# Side-chain changes in an antibody Fv against a Lachnospiraceae immunoglobulin-like domain-containing protein

Target sequence: MKHLSFLIENTSDKEYRYSPNYFEIEAEQSGTWYQLKQLDDPSKSNEKDCFINPNERLTLEIDVKSFYGELPAGHYRLIKQFAFFESERDWDYDTYNLSCEFTIR

Starting Fv: VH: EVQLLESGGRLVQPGGSLTLSCAASGFTFSSYNMSWLRQAPGKGLEWVSGISDDGSIKYYAASVKGRFTISRDNSKNTLYLQMNSLTADDTAVYYCAKNYYLGPFTWLFDYWGQGTLVTVSS VL: DIQMTQSPSTLSASVGDRVNITCRASQSIFSFLAWYQQKPGKAPKFLMYKASNLHTGVPSRFSGSGSGTEFTLTISSLQPDDFATYYCQHYYNIPVTFGQGTKVEIK

Backbone model:
Amino acid sequence: MKHLSFLIENTSDKEYRYSPNYFEIEAEQSGTWYQLKQLDDPSKSNEKDCFINPNERLTLEIDVKSFYGELPAGHYRLIKQFAFFESERDWDYDTYNLSCEFTIR
Amino acid sequence: EVQLLESGGRLVQPGGSLTLSCAASGFTFSSYNMSWLRQAPGKGLEWVSGISDDGSIKYYAASVKGRFTISRDNSKNTLYLQMNSLTADDTAVYYCAKNYYLGPFTWLFDYWGQGTLVTVSS
Amino acid sequence: DIQMTQSPSTLSASVGDRVNITCRASQSIFSFLAWYQQKPGKAPKFLMYKASNLHTGVPSRFSGSGSGTEFTLTISSLQPDDFATYYCQHYYNIPVTFGQGTKVEIK
């Protein structure tokens, strides 16, 4: 499997930021989640932040093969980080981590 | 070899002010987020403040927000912490730390300086 | 804010012993956990990230495990250089916070 597509919907009234190539994948074994080691140095992913506007839908393409190689058949989850800023002048921000499960057959 | 050298720690009275500096070498300073952390005598570690590589995003611990200002000068490879309205609770060794990059909003620290002691006492 | 609680606070061990240090998070942090080693009078040293990924130059006798809320740092055969205080730190969200530390002392 070269990549996965995930639908992301921002149902909030806030604009969220994310980095396209910052994510983690975990594998499930017997009810326990184990992290997978990425193949490439993440520092090569100096991309501009992307935005999801309020009520916006977008499809996120994840290049699984480039970051993890060929994953065997199994049960997995993608973990993706998002951030938003509460105030323009105070540099306050918060982060959220969301996950989505998927299966490779 | 990554090196971080803090300076400016000294004894100050409550309500006083102090500026800490951190000289960086051995890496491309302008490519990395930087942080100040502190450790009160005999206590654990606290993330005090962080600043993004270009200086556009800053973080402050709730206990120092409004009193401390983080800044950086990428042309001089130097990180700063301006500390105002100091109280005894600010007494600690202050560490300059380089971020280990895992993503734009992750904070963990792969290289630390030797620390500089700030003492706030009458 | 996420609370990180380490146990034990102090551990006495002999060279060659297997040592386990536990870190608990007040909510799930997935595997977004780092470990640090600190010797008296020195700055912390980065040991590992992602709960189990060793930083460059860290001896293989160090290992980490866990996900969610419970994590363990293991030293398989304690060496004289390993007597220190160990800290866990989450980087799940802001603010990042540290455990209170576990001091490993010579028996």

The site spans several strands of the target and their neighbouring loops. In the starting design, CDR-H3 lies against Tyr22 and a patch around Ala83 and Tyr93, while CDR-H2 reaches Phe85 and Trp91. The VL loops meet hydrophobic Ile79 and the polar residues Glu24, Glu26, Gln35 and Asn97.

All structures and binding outcomes here come from computation, and none has been measured. Each mutant is built on and compared with the template, the best design so far. Binder residues carry VH or VL and are numbered sequentially along each chain; residues without a prefix belong to the target.

## 1. VH F105L and T106A

With VH F105L and T106A in CDR-H3, the modelled interface deteriorates sharply. In the template, VH Phe105 rests on Gln81, Ala83, Tyr93 and Thr95, and VH Thr106 on Tyr22. The mutant has no reliably predicted binding mode. Both side chains shrink, which may leave this surface poorly filled.

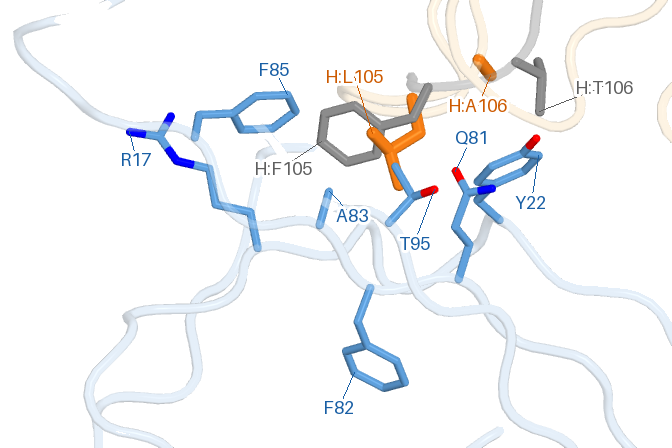
VH F105L and T106A near Tyr22, Ala83 and Phe85, with old side chains gray, new ones orange and target residues blue. In every panel, a dashed line is a polar contact in that particular model; the discussion ignores those that don't recur across predictions.

## 2. VH S56F and G103T

The mutant carrying VH S56F in CDR-H2 and G103T in CDR-H3 is inferior by the score. VH Phe56 only grazes Arg89, as the serine grazed Trp91. VH Thr103 gains packing on Tyr22 and a hydrogen bond to Gln81, but neighbouring loop residues lose Ser19, Tyr22 and Thr95. Replacing glycine may disturb the loop's fit.

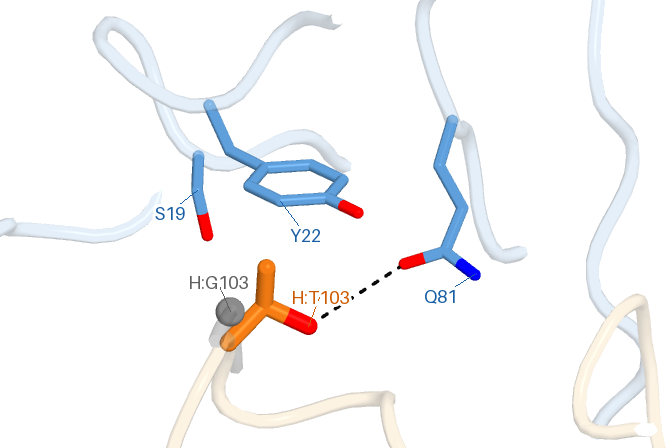
VH G103T with Ser19, Tyr22 and Gln81.

## 3. VH S56R

VH S56R leaves the score essentially unchanged, and the template stays. The marginal contact with Trp91 becomes a hydrogen bond involving backbone, while VH Phe105 loses Gln81 and VL loses hydrogen bonds to Gln35. Gains and losses may cancel.

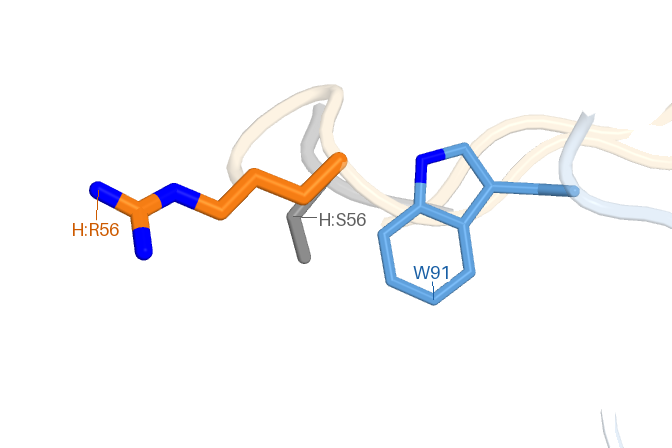
VH S56R beside Trp91.

## 4. VL F30Y and I94L

Combining VL F30Y in CDR-L1 with I94L in CDR-L3 makes the modelled interface deteriorate. VL Tyr30 keeps the phenylalanine's contacts with Arg77, Ile79, Asn97 and Ser99. VL Leu94 lacks the isoleucine's hold on Tyr93, which also loses VH Ile57 and Trp107, though it gains VH Tyr59. This points tentatively to the altered branching at VL 94.

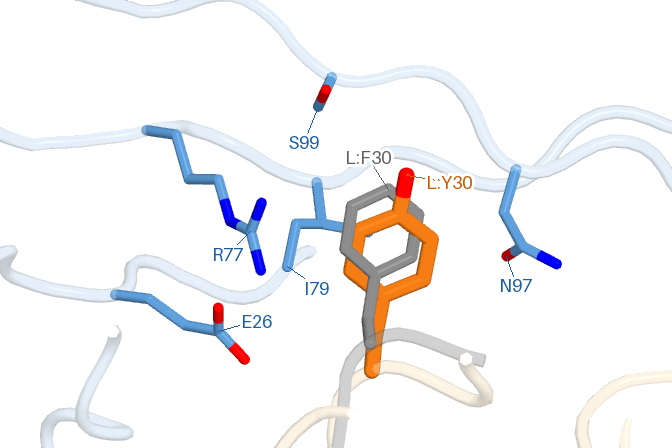
VL F30Y with Arg77, Ile79, Asn97 and Ser99.

## 5. VH P104Y

With VH P104Y in CDR-H3, the modelled interface improves, and this mutant becomes the template. The proline lay on Ser19 and Tyr22, whereas the tyrosine reaches Asp49. VH Leu102 now covers Tyr22, and VH Phe105 trades Gln81 and Thr95 for Tyr18 and Asp49. A longer side chain and release of proline's backbone constraint plausibly let the loop settle better.

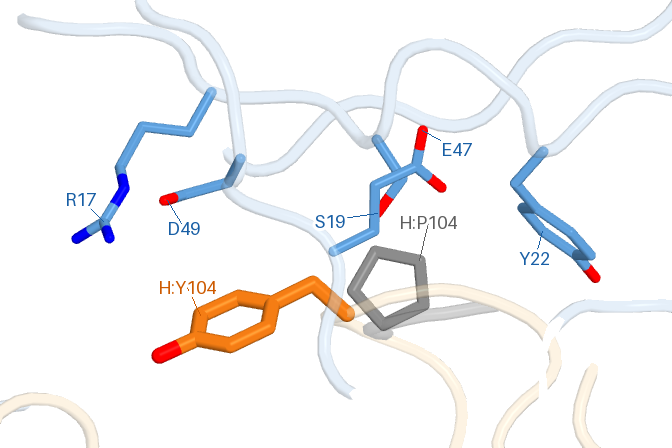
VH P104Y with Ser19, Tyr22 and Asp49.

## 6. VH K58L and VL Y91H

VH K58L in CDR-H2, paired with VL Y91H in CDR-L3, is inferior by the score. VH Leu58 lies against Trp91 as the lysine did, but removes a positive charge beside an acidic loop. VL His91 lacks the tyrosine's faint contact with Tyr22, and VH Leu102 also leaves that ring. Either change could be responsible.

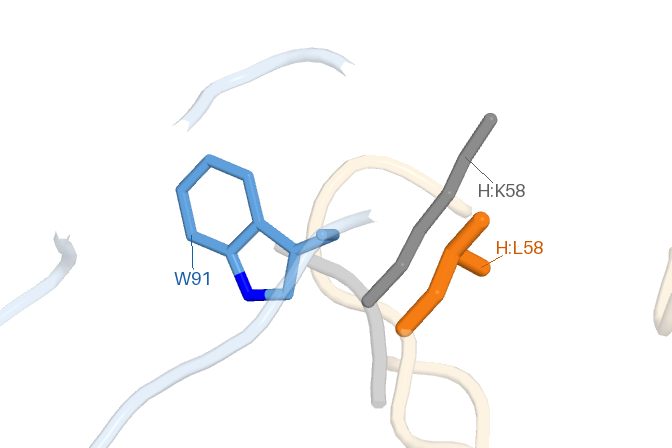
VH K58L beside Trp91.

## 7. VH S52G and VL F30H

The mutant with VH S52G in CDR-H2 and VL F30H is superior by the score, and both changes enter the template. VL His30 keeps Ile79, gives up Arg77 and hydrogen-bonds to Glu26, a natural partner for its polar ring. VH 52 has no stable target contact before or after, but nearby VH Lys58 gains a main-chain hydrogen bond with Trp91. VH Phe105 also gains packing on Tyr93.

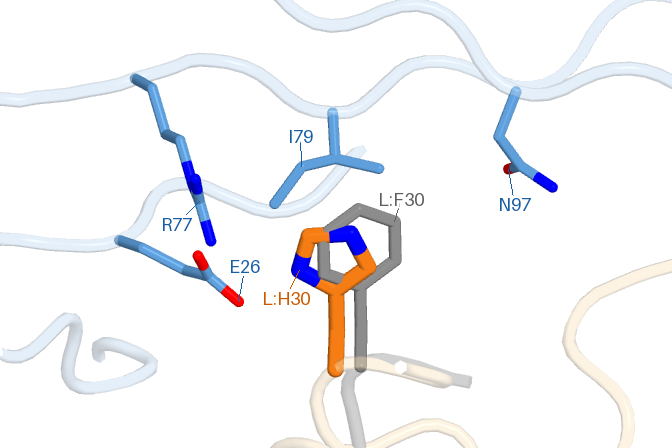
VL F30H with Glu26, Arg77 and Ile79.

## 8. VH L102W and VL K50Y

A large deterioration of the modelled interface follows VH L102W in CDR-H3 with VL K50Y in CDR-L2. The Fv shifts on the target. VH Trp102 meets Asn46 instead of Tyr22, and VL Tyr50 exchanges the lysine's salt bridge with Glu24 for contacts along the Lys37 to Pro42 stretch. Added bulk and lost charge may both unsettle the original placement.

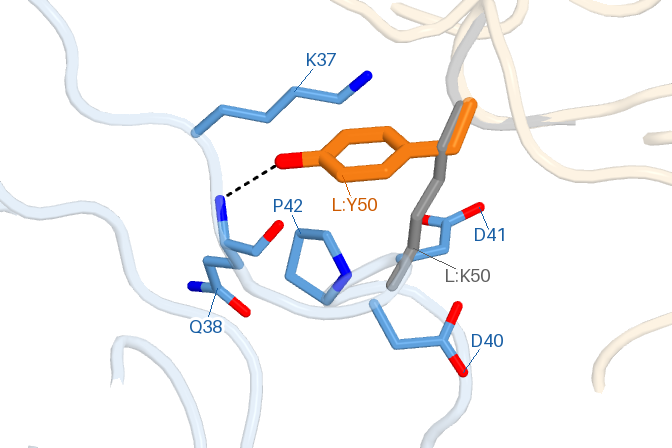
VL K50Y with Lys37, Gln38, Asp40, Asp41 and Pro42, the old binder overlaid on the new pose.

## 9. VH Y104F and VL Y92R

VH Y104F together with VL Y92R in CDR-L3 is far inferior by the score, and no dependable pose emerges. In the template, VH Tyr104 and VL Tyr92 lie against Asp49 and Asn97 and make backbone hydrogen bonds to Ser19 and Asn97, respectively. The cost of removing a hydroxyl cannot be separated from that of replacing a ring with a flexible cation.

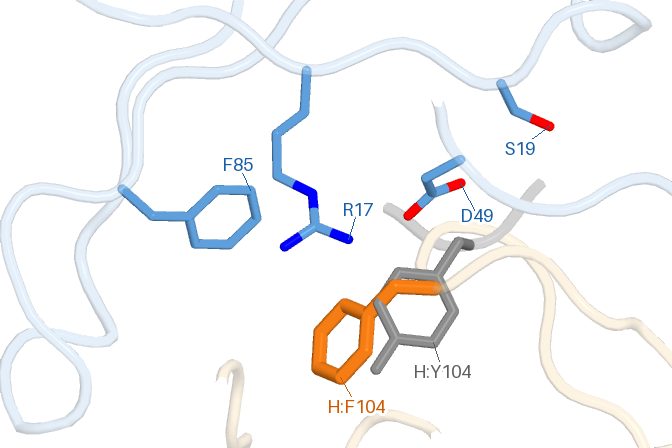
VH Y104F with Arg17, Ser19, Asp49 and Phe85.

## 10. VH F105I and VL S31V

The modelled interface deteriorates severely with VH F105I and the CDR-L1 change VL S31V. The Fv's placement becomes uncertain. Isoleucine probably cannot match the ring's spread across Arg17, Tyr18, Asp49, Ala83, Phe85 and Tyr93. Valine also lacks the hydroxyl that lets VL Ser31 hydrogen-bond to Gln35, so both changes are suspect.

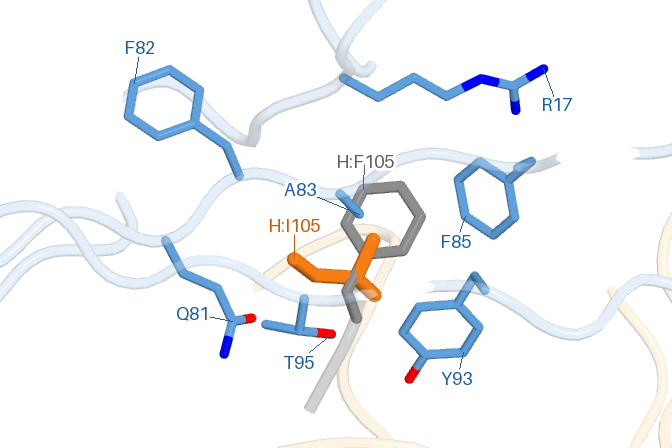
VH F105I with Arg17, Ala83, Phe85 and Tyr93.

## 11. VH F105W and T106I

Pairing VH F105W with T106I gives a mutant far inferior by the score. VH Trp105 keeps the phenylalanine's partners except Tyr18, and VH Ile106 still meets Tyr22. These contacts do not explain so large a drop, though enlarging adjacent side chains may crowd the loop.

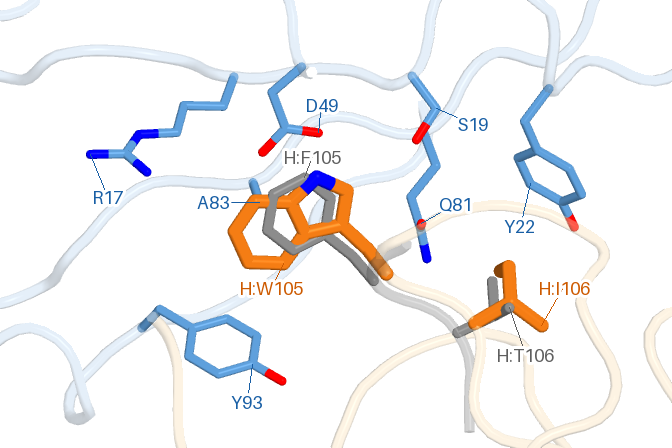
VH F105W and T106I with Arg17, Tyr22, Asp49, Ala83 and Tyr93.

## 12. VH I57M and W107I

With VH I57M in CDR-H2 and W107I in CDR-H3, the modelled interface deteriorates. VH Met57 retains Phe85 but loses Tyr93. VH Ile107 has no indole NH and only brushes Tyr93, where tryptophan made a hydrogen bond. Looser contact with that tyrosine is a plausible cause, and the main-chain bond to Trp91 also disappears.

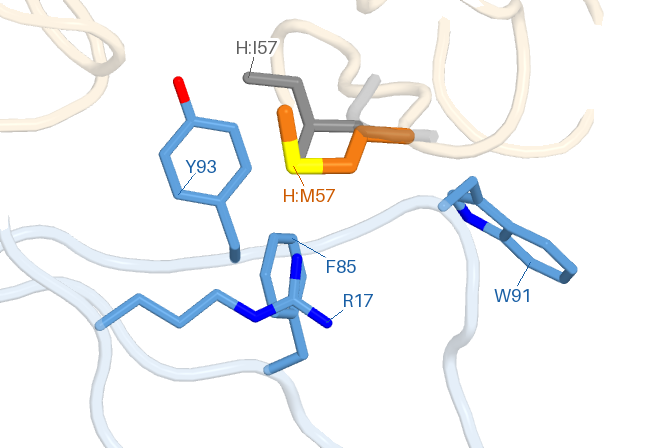
VH I57M with Phe85, Trp91 and Tyr93.

## 13. VH Y104I and VL F32T

By the score, VH Y104I with VL F32T in CDR-L1 is greatly inferior. VH Ile104 touches Arg17 and Asp49 but lacks the backbone bond to Ser19. VL Thr32 gives up the phenylalanine's packing on Glu24 and Ile79, and VL His30 loses Glu26. Each change removes an aromatic face that the smaller replacement probably cannot supply.

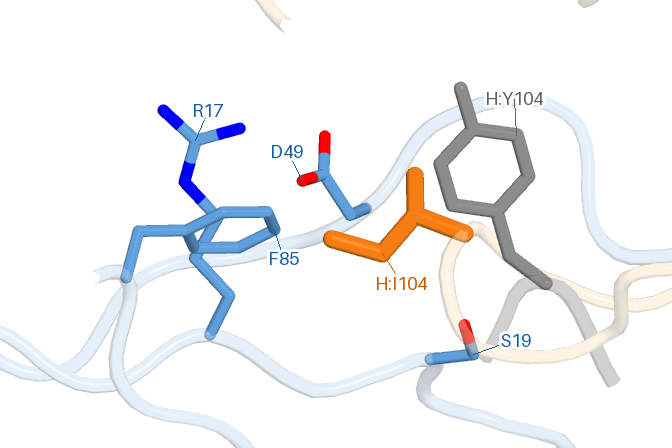
VH Y104I with Arg17, Ser19 and Asp49.

## 14. VL K50Y

On its own, VL K50Y makes the modelled interface deteriorate. The tyrosine lies against Glu24 and Gln35 and hydrogen-bonds to Glu26, but cannot form the lysine's salt bridge with Glu24. Charge pairing appears to matter more here than added contact. The larger drop in mutant 8 suggests an additional cost from VH L102W in that combination.

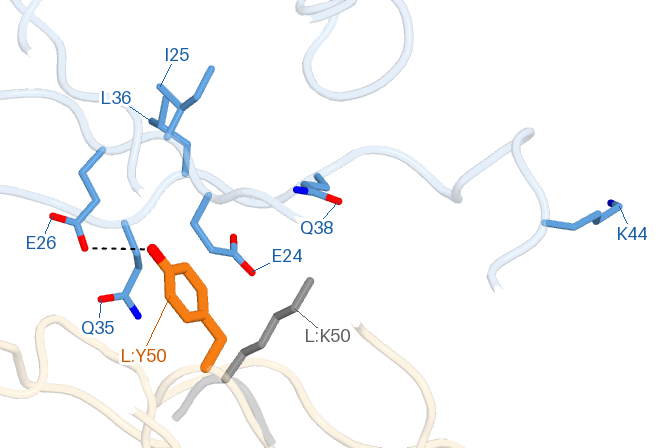
VL K50Y with Glu24, Glu26 and Gln35.

## 15. VH Y101L and T106Y

The CDR-H3 changes VH Y101L and T106Y yield a mutant that is inferior by the score. VH Tyr101 covered Lys44, Ser45 and Glu47, while leucine reaches only Ser43. VH Tyr106 keeps Tyr22 and adds a hydrogen bond to Gln81, but the Fv moves and VH Lys58 and Tyr60 leave Trp91. The local gain apparently fails to offset these losses.

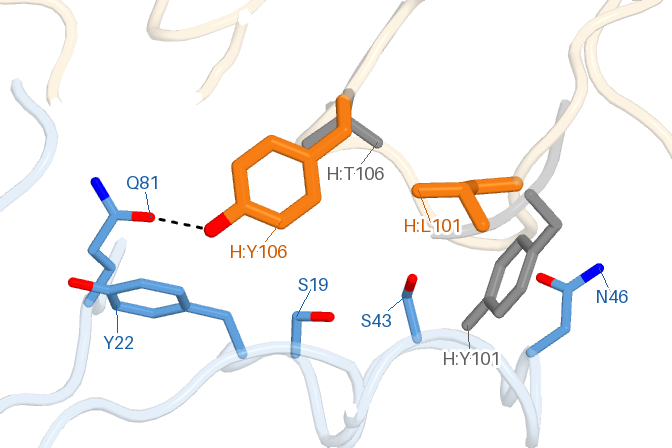
VH Y101L and T106Y with Tyr22, Ser43, Asn46 and Gln81, the old binder overlaid on the new pose.

## 16. VL H30F

The reversion VL H30F is about level by the score, so histidine stays in the template. Phenylalanine trades Glu26 for Arg77 and keeps Ile79, suggesting that either ring serves. The gain in mutant 7 therefore probably owes more to VH S52G, perhaps through the conformation of CDR-H2.

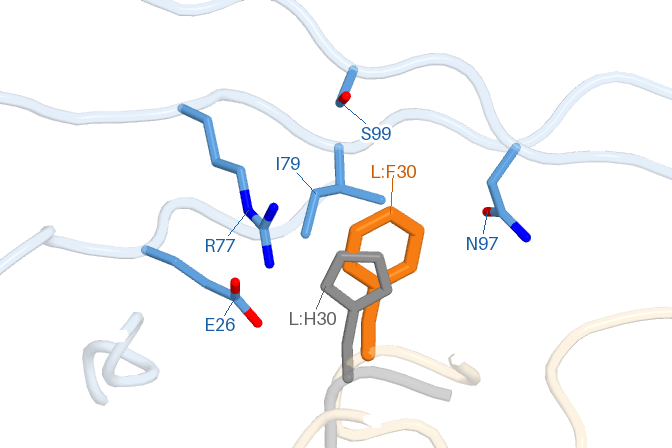
VL H30F with Glu26, Arg77 and Ile79.

## 17. VH Y100L and T106V

The modelled interface improves with VH Y100L and T106V in CDR-H3, and both are kept. VH 100 makes no persistent target contact in either form. VH Val106 meets Tyr22 with threonine's shape but no hydroxyl, which may suit the aromatic surface. VH Lys58 moves its main-chain bond from Trp91 to Asp90 and adds a salt bridge there, while VH Ile57 leaves Phe85 and Tyr93. Neither change can be credited alone.

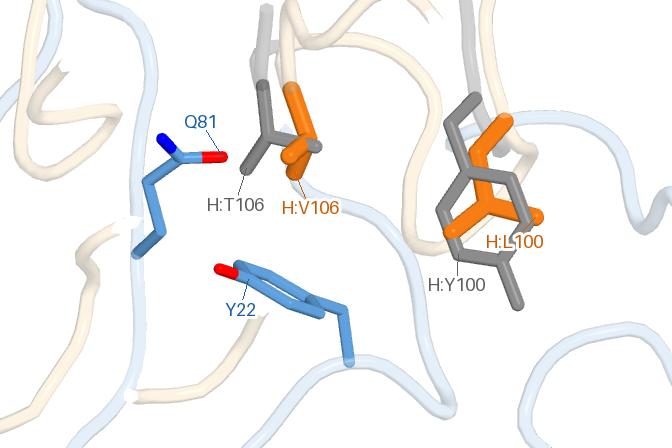
VH T106V and Y100L with Tyr22 and Gln81.

## The final design and what the target favors

Mutant 17 is the best design overall. It carries VH S52G, Y100L, P104Y and T106V with VL F30H, is far superior to the start by the score, and has a confidently predicted interface.

Final Fv: VH: EVQLLESGGRLVQPGGSLTLSCAASGFTFSSYNMSWLRQAPGKGLEWVSGIGDDGSIKYYAASVKGRFTISRDNSKNTLYLQMNSLTADDTAVYYCAKNLYLGYFVWLFDYWGQGTLVTVSS VL: DIQMTQSPSTLSASVGDRVNITCRASQSIHSFLAWYQQKPGKAPKFLMYKASNLHTGVPSRFSGSGSGTEFTLTISSLQPDDFATYYCQHYYNIPVTFGQGTKVEIK

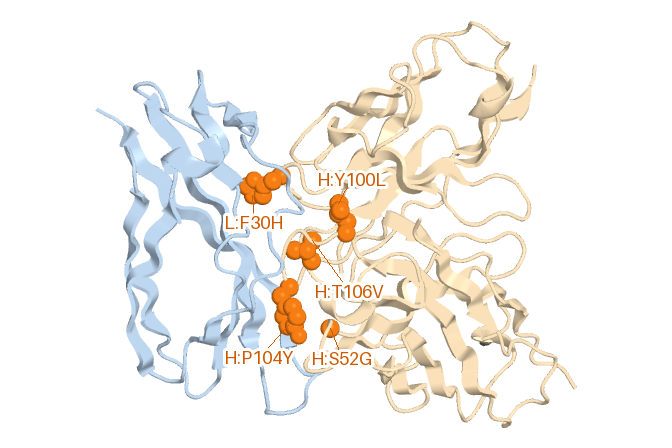
The final complex, with the target pale blue, the binder pale orange and side chains that differ from the start as orange spheres.

The predictions favor a CDR-H3 with tyrosine at VH 104 against Asp49 and phenylalanine at VH 105 across Arg17, Ala83, Phe85 and Tyr93. Moderately sized aliphatic residues, VH Leu102 and Val106, cover Tyr22, while VH Tyr101 reaches the loop around Asn46. Glycine at VH 52 and leucine at VH 100 accompany gains without steady target contact.

Around this centre, the favored design pairs charges: VL Lys50 with Glu24, VH Lys58 with Asp90, and VH Asp53 and Asp54 with Lys48. VL Phe32 and either histidine or phenylalanine at VL 30 cover Ile79. VL Ser31 hydrogen-bonds to Gln35, VL Tyr92 lies on Asn97, and VL Ile94 spans Tyr93 to Thr95.

The clearest change to avoid is replacing VL Lys50 with tyrosine. The predictions also disfavor smaller or larger substitutes for VH Phe105, added bulk at VH 102 or 106, and loss of the rings at VH 101, 104 and 107 or VL 32 and 92, although that evidence comes from paired changes. An extra hydrogen bond seems to offer little when existing packing or a salt bridge is lost with it.